The starting design was a 67-residue minibinder that lay with its second and third helices against a helical surface of the target, a Planctomycetia protein containing an RNA polymerase sigma factor 70 region 4 type 2 domain. Every structure and binding outcome here came from computation, not experiment.

Target sequence: MLTNEQRQRFGAWVAAVGPRAVAYARSLVHDESRADDVVQECFYRLLRRADAYDLERDGVKILFKAISNLCINQATREKALLSLNSAPQADGEPVPIADPVALRPEQILQHRELEQAIRDALQVLSPLQRAAIELRALGMSKEEIGDALGVSATNAGVLVHRGRQALARELESLRSVADFDEKV

Starting binder: QDYEEALDDFEEKAKELSSPDEYWDLAIQMLTDYLSHFGRNSSGEVKRRFYKLLIEFIDEVIERERR

Here is the predicted structure of the unmutated complex.
Amino acid sequence: MLTNEQRQRFGAWVAAVGPRAVAYARSLVHDESRADDVVQECFYRLLRRADAYDLERDGVKILFKAISNLCINQATREKALLSLNSAPQADGEPVPIADPVALRPEQILQHRELEQAIRDALQVLSPLQRAAIELRALGMSKEEIGDALGVSATNAGVLVHRGRQALARELESLRSVADFDEKV
Amino acid sequence: QDYEEALDDFEEKAKELSSPDEYWDLAIQMLTDYLSHFGRNSSGEVKRRFYKLLIEFIDEVIERERR
């Protein structure tokens, strides 16, 4: 049972972690309403058991493992894991704007251009590759990542490695766009 | 409160790192914090600083992996 002070600390923690948890869930589930519902359910589960763990030390790992299990669980009955077989990167996008952009009001649009370029780079990764590198960055071992994502520890390591390589390649290709008004 | 304080923390943490895995983990944490609303309200200067740090971390990782 939580004291009033403990409930307020939990609420502050939820506010701090929530945006990242929602973005993570949305990367795994294409239905944003479904992803948001998963995150809310996970916060509720953590609240009910808040006296069973150290919120500040362990809460983020517990939360992201719970989100991963719920998001993957519905898709893992049969076919979801087949997407690990080097699925071709989805690139059916409209014509990319490869030409140096015409001079825009760069102060006004620069945040959205750069943020969109990063989001596009992340779209090159498979959902499991993206999830694996995020869980690794939270400090999860290959075994923990594999348990969270429903794959073997060996395959979790491959997902991390390939996800990092894909991201580095995409960020390198963005360098010329990101520096168009720098280096004076 | 804004992302500039987070970037300061990332730069301090980077001074203690030595392995490619550690640089990767920090880069991904910085990236996900940026995209999760902390960077949307930041100035254009803070956003450019974010990009420069991200690229520097990736370049550092590539150099260390060749070692």
């Amino acid at each position: 049972m939580l004291t009033n002070e403990q409930r307020q600390r939990f609420g502050a923690w939820v506010a701090a972690v929530g945006p990242r948890a929602v973005a993570y869930a949305r990367s795994l589930v294409h239905d944003e309403s479904r992803a948001d519902d998963v995150v809310q359910e996970c916060f509720y589960r953590l609240l009910r058991r808040a006296d069973a763990y150290d919120l500040e030390r362990d809460g983020v790992k517990i939360l992201f493992k719970a989100i991963s299990n719920l998001c993957i669980n519905q898709a893992t009955r049969e076919k979801a894991l087949l997407s690990l077989n080097s699925a071709p990167q989805a690139d059916g996008e409209p014509v990319p704007i490869a030409d140096p952009v015409a001079l825009r009001p760069e102060q006004i649009l620069q945040h959205r251009e750069l943020e969109q370029a990063i989001r596009d780079a992340l779209q090159v990764l498979s959902p499991l590759q993206r999830a694996a590198i995020e869980l690794r960055a939270l400090g999860m071992s290959k075994e923990e990542i594999g348990d969270a994502l429903g794959v073997s520890a060996t395959n979790a390591g491959v997902l991390v490695h390939r996800g990092r390589q894909a991201l580095a390649r995409e960020l390198e290709s963005l360098r010329s766009v990101a520096d168009f008004d720098e280096k004076v | 409160q804004d992302y500039e304080e987070a970037l300061d923390d990332f730069e301090e943490k980077a001074k203690e790192l030595s392995s490619p895995d550690e640089y990767w983990d920090l880069a991904i944490q910085m990236l996900t914090d940026y995209l999760s609303h902390f960077g949307r309200n930041s100035s254009g200067e803070v956003k450019r600083r974010f990009y420069k740090l991200l690229i520097e971390f990736i370049d550092e990782v590539i150099e260390r992996e060749r070692r």

At one end of helix 2, the binder's D21 and D25 formed salt bridges with target R164, and D25 also paired with target R136. Binder W24, I28, L31 and L35 made a greasy stripe along that helix. From helix 3, F50 and Y51 rested on target I118 and L114, respectively, while binder L54, I55 and I58 gathered around target L171.

The first variant, W24D with D25Y, scored far below the starting design. Position 24 traded packing on target R164 and A168 for a salt bridge to R164 and contact with L167. The tyrosine at 25 reached target R20 but gave up the aspartate's salt bridges, and the binder shifted. The new ion pairing apparently could not replace the original arrangement.

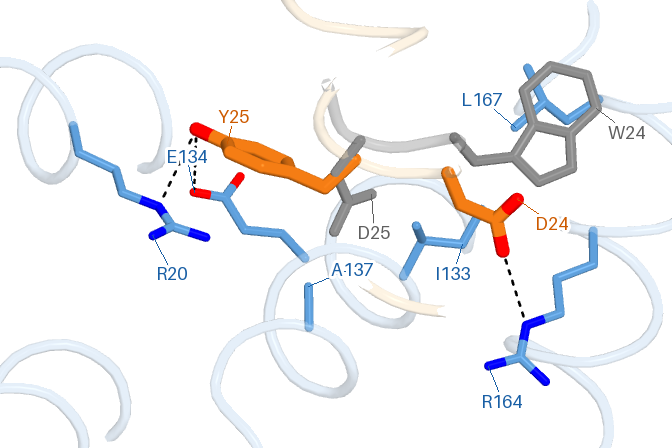
W24D and D25Y near target R20, E134 and R164, with the old binder laid onto the new pose, old side chains in gray, new ones in orange and target residues in blue. Here and below, any dashes link polar atoms that lie close in one sampled model; the description keeps to bonds found in a majority of the models.

F50N with Y51H also came out far behind in the prediction. Histidine still touched target L114, but asparagine lost the phenylalanine's contact with target I118, and binder L54 and I55 came off target L171. More polar side chains probably suited this hydrophobic patch poorly.

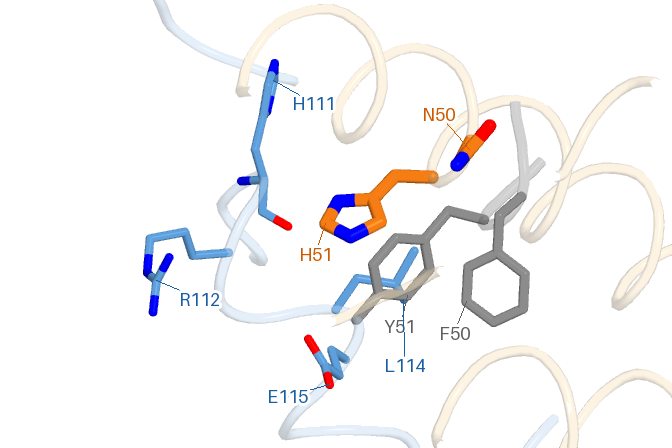
F50N and Y51H near target H111, L114 and E115, with the old binder laid onto the new pose.

Pairing W24R with L54A put the design far below the start. No reliable binding pose emerged, so there were no new contacts to read. Arginine may have been repelled by target R164, and alanine offered less to pack against target L171.

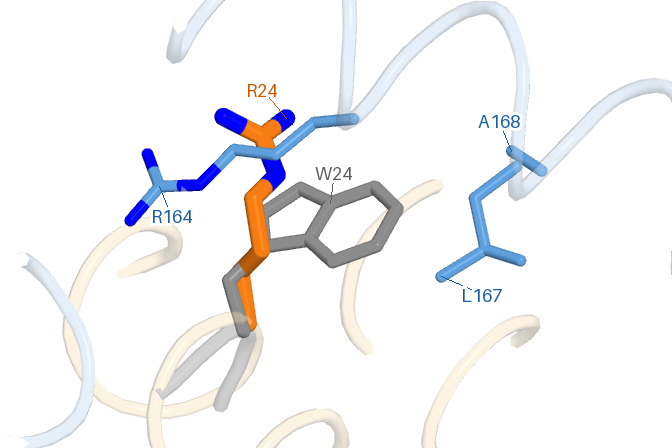
W24R beside target R164, L167 and A168, with the variant laid onto the earlier design's pose.

Q29N with I55F scored above the start and became the current lead. The shorter amide at 29 kept its hydrogen bond to the backbone of target A137 and added one to target R20. Where isoleucine had touched target L171, the broader phenylalanine reached target L114, L174, R175 and A178. Either mutation could have supplied the gain.

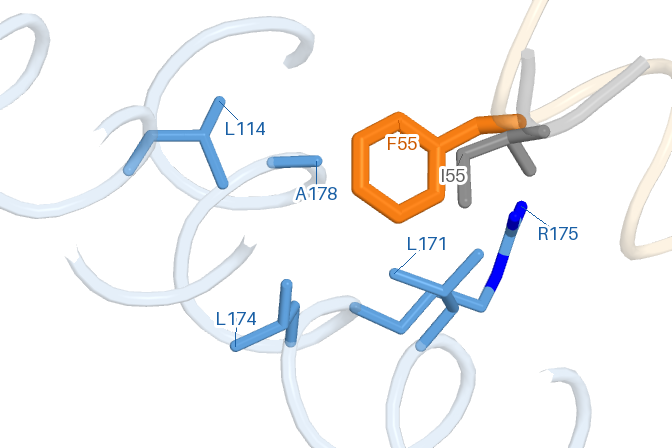
I55F among target L114, L171, L174, R175 and A178.

Built on that lead, W24E with H37W came out far behind. Glutamate formed a salt bridge with target R164 but lost the ring's contact with target A168, while the tryptophan at 37 let go of target P19. Once again, an acid at 24 found a partner in a variant that fared badly.

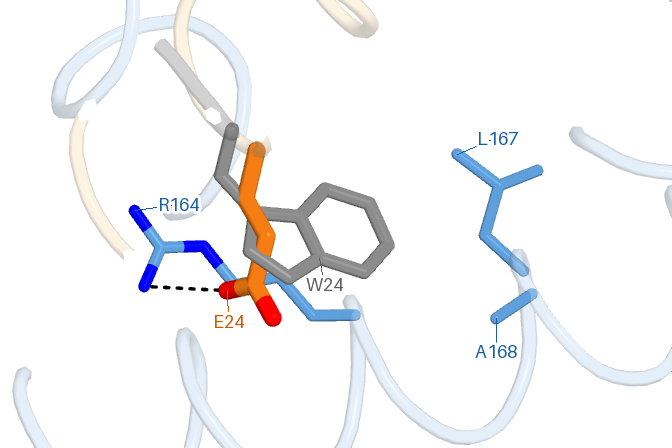
W24E beside target R164, L167 and A168.

D25W with F38Y scored far below the current lead. Tryptophan packed on target R20, E134 and A137 and hydrogen-bonded to E134, but the aspartate's bridges to target R136 and R164 disappeared. Position 38 had no lasting contact in either form, which made the loss of binder D25 the likelier cause.

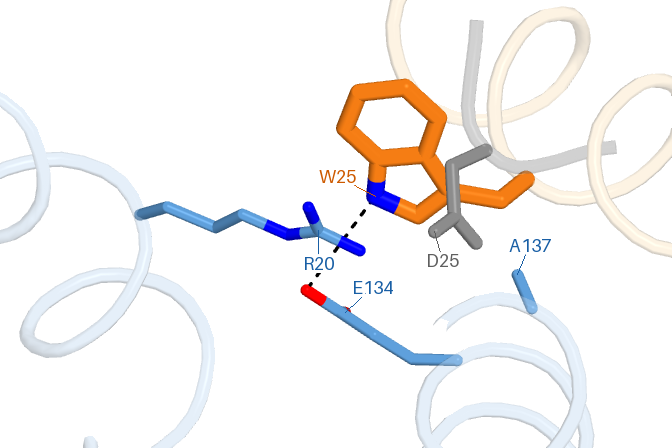
D25W near target R20, E134 and A137, with the old binder laid onto the new pose.

Y34W alone finished about level with the current lead. Tyrosine had only grazed target E115, and tryptophan found no stable partner, suggesting that this position contributed little.

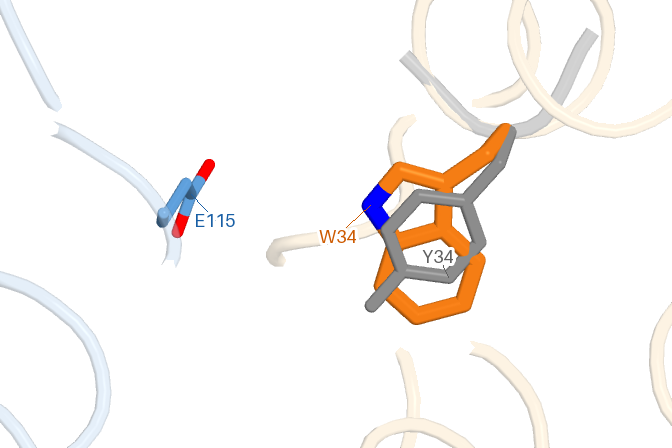
Y34W beside target E115.

The variant combining L31A and L35Q fell far behind in the prediction. The leucines had covered target L122, I118 and R119. Alanine made no consistent contact, and glutamine instead hydrogen-bonded to target R130, probably a poor exchange for the buried nonpolar surface.

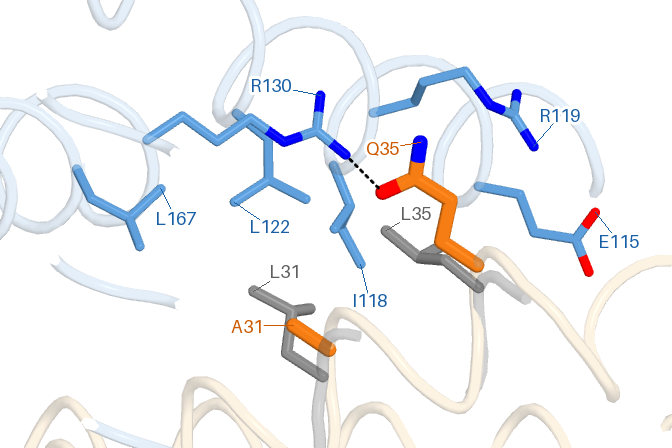
L31A and L35Q near target I118, R119, L122 and R130.

T32M with H37Q came out ahead, and both mutations joined the current lead. Methionine gave up threonine's hydrogen bond to target R20 but packed against that arginine, kept contact with target E134 and reached target L122, which binder L31 no longer touched. Glutamine at 37 sat on target P19 as histidine had. The long, flexible methionine offered a plausible explanation, although it was not tested alone.

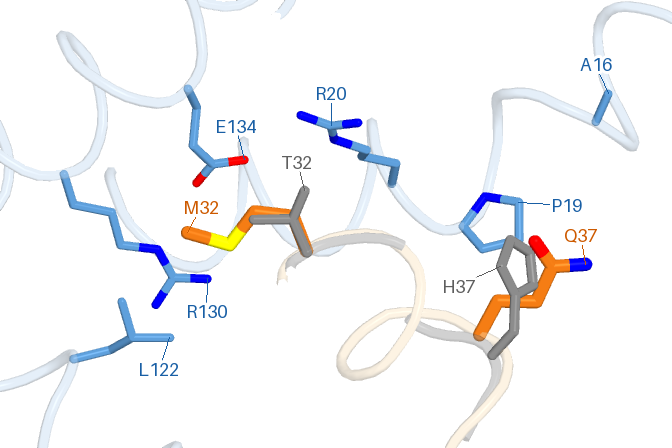
T32M and H37Q near target P19, R20, L122 and E134.

W24Q with Y51V scored about the same as the new lead and was not kept. Glutamine retained target R164 but lost A168. Valine retained target L114 but lost I118 and a hydrogen bond to the E115 backbone. Meanwhile, binder F57 settled onto target L167 and A168, perhaps compensating. Neither aromatic ring was indispensable here, hinting that charge at 24, or the accompanying mutations, had caused the earlier setbacks.

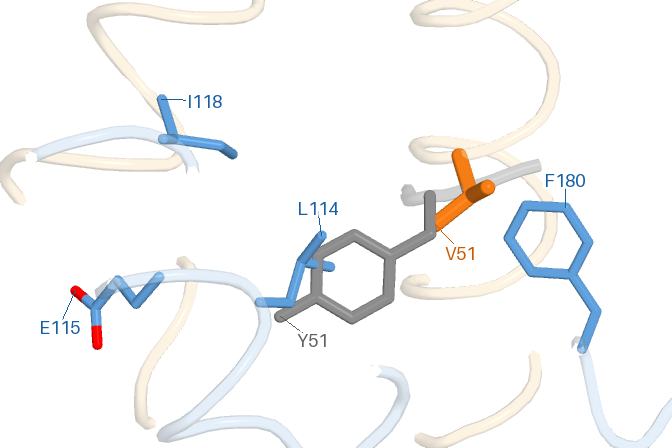
Y51V near target L114, E115, I118 and F180.

For M32Q with Y34F, the prediction was essentially unchanged, and the current lead stood. Glutamine packed on target R20 and E134 and hydrogen-bonded to the latter, though it missed target L122. Phenylalanine lost contact with target E115. Reach may have mattered more than hydrophobicity at position 32.

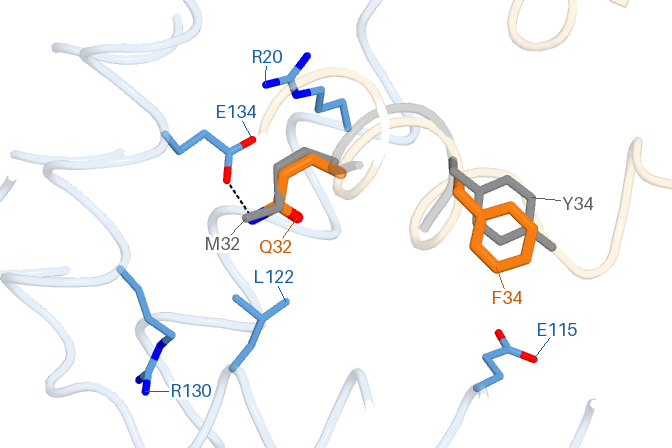
M32Q and Y34F near target R20, E115, L122 and E134.

D21W with I58A landed far below the current lead. Tryptophan replaced the salt bridge to target R164 with packing on target H161 and R164. Alanine still touched target A168 and L171 but no longer reached E172. The lost charge pair, the smaller hydrophobic side chain or both could have been responsible.

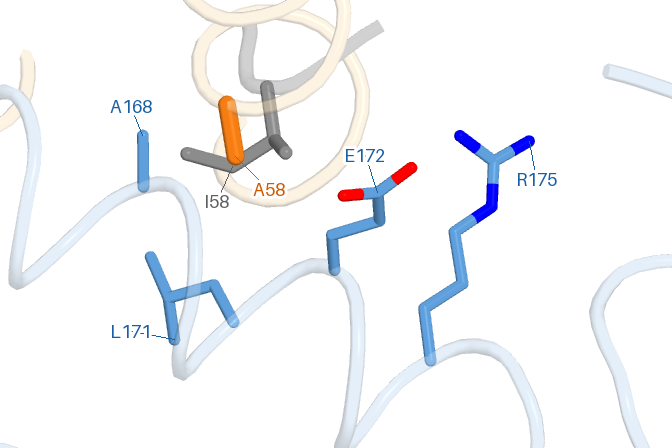
I58A near target A168, L171, E172 and R175.

V61A on its own scored above the current lead and was carried forward. Valine had just brushed target A168, and alanine made no persistent contact. Elsewhere, binder L31 regained target L122, while binder F55 and I58 lost some packing. These mixed changes did not clearly explain the gain.

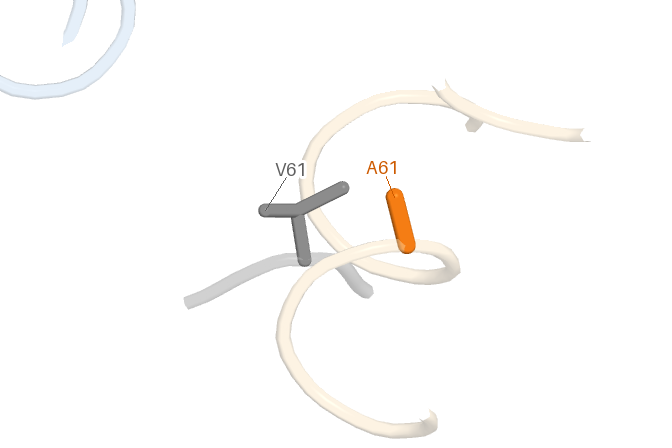
V61A with the old binder laid onto the new pose and no target residue close enough to draw.

G39A with K47Q came out roughly even and was left behind. Both original residues had only skimmed target E115. Alanine now packed against it and glutamine met target H111 and L114, while binder Y34 lost its hold on target E115. The added contacts brought no clear predicted benefit.

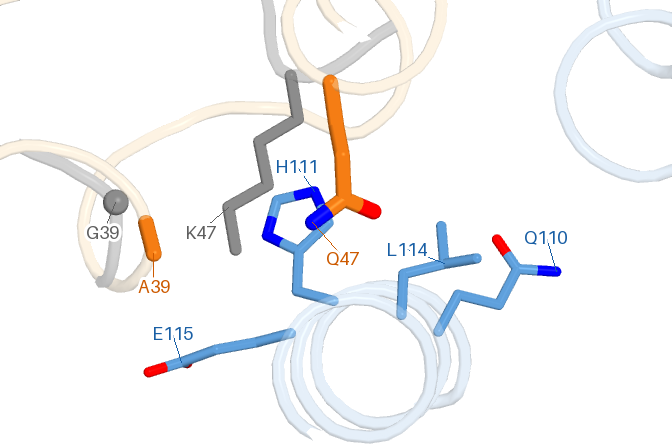
G39A and K47Q near target Q110, H111, L114 and E115.

G44K likewise scored on a par with the current lead and was not adopted. Glycine had made only glancing contact with target H111, and the much longer lysine found no lasting partner.

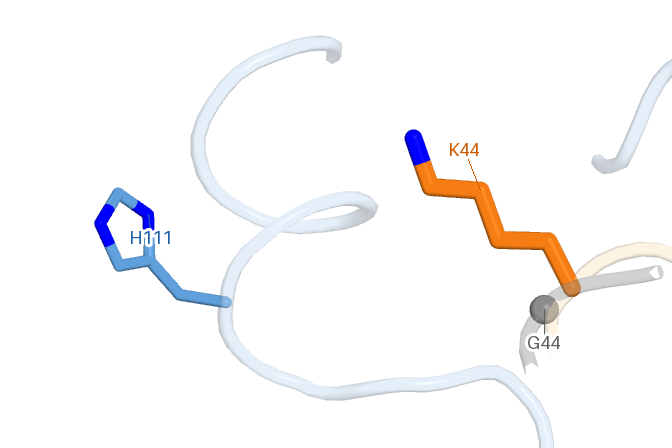
G44K beside target H111.

The best design overall carried Q29N, T32M, H37Q, I55F and V61A. It scored far above the start, with a confidently predicted interface.

Final binder: QDYEEALDDFEEKAKELSSPDEYWDLAINMLMDYLSQFGRNSSGEVKRRFYKLLFEFIDEAIERERR

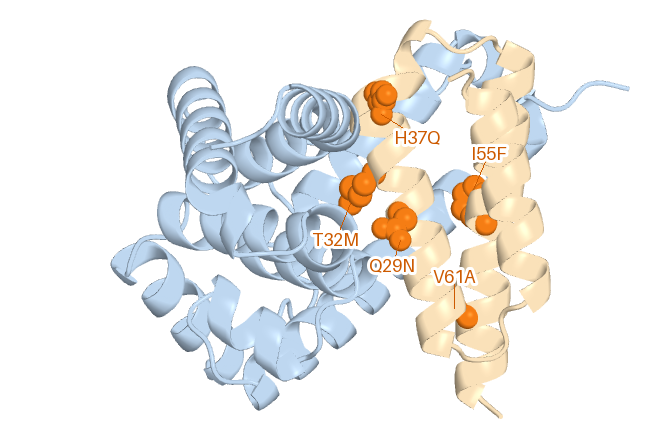
The whole final complex, with the target in pale blue, the binder in pale orange and side chains that differ from the start as orange spheres.

Against this target, the predictions favored acidic side chains at binder positions 21 and 25, facing target R164 and R136, followed by hydrophobic ones at 28, 31 and 35. Position 24 accommodated tryptophan or neutral glutamine. Near target R20, the favored combination was a hydrogen-bonding asparagine at 29 and a long methionine or glutamine at 32, with glutamine at 37 resting on target P19. On helix 3, the best design placed tyrosine at 51 against target L114 and I118, phenylalanine at 55 against target L171 and R175, and aspartate at 59 in a salt bridge with that arginine. Alanine was preferred to valine at 61, the only gain traced to a single mutation.

The changes to avoid, all inferred from paired mutations, were charge at 24, aromatic rings in place of the acids at 21 and 25, and smaller or more polar replacements at 31, 35, 50, 54 and 58. The substitutions tried at 34, 39, 44 and 47 made little difference to predicted binding.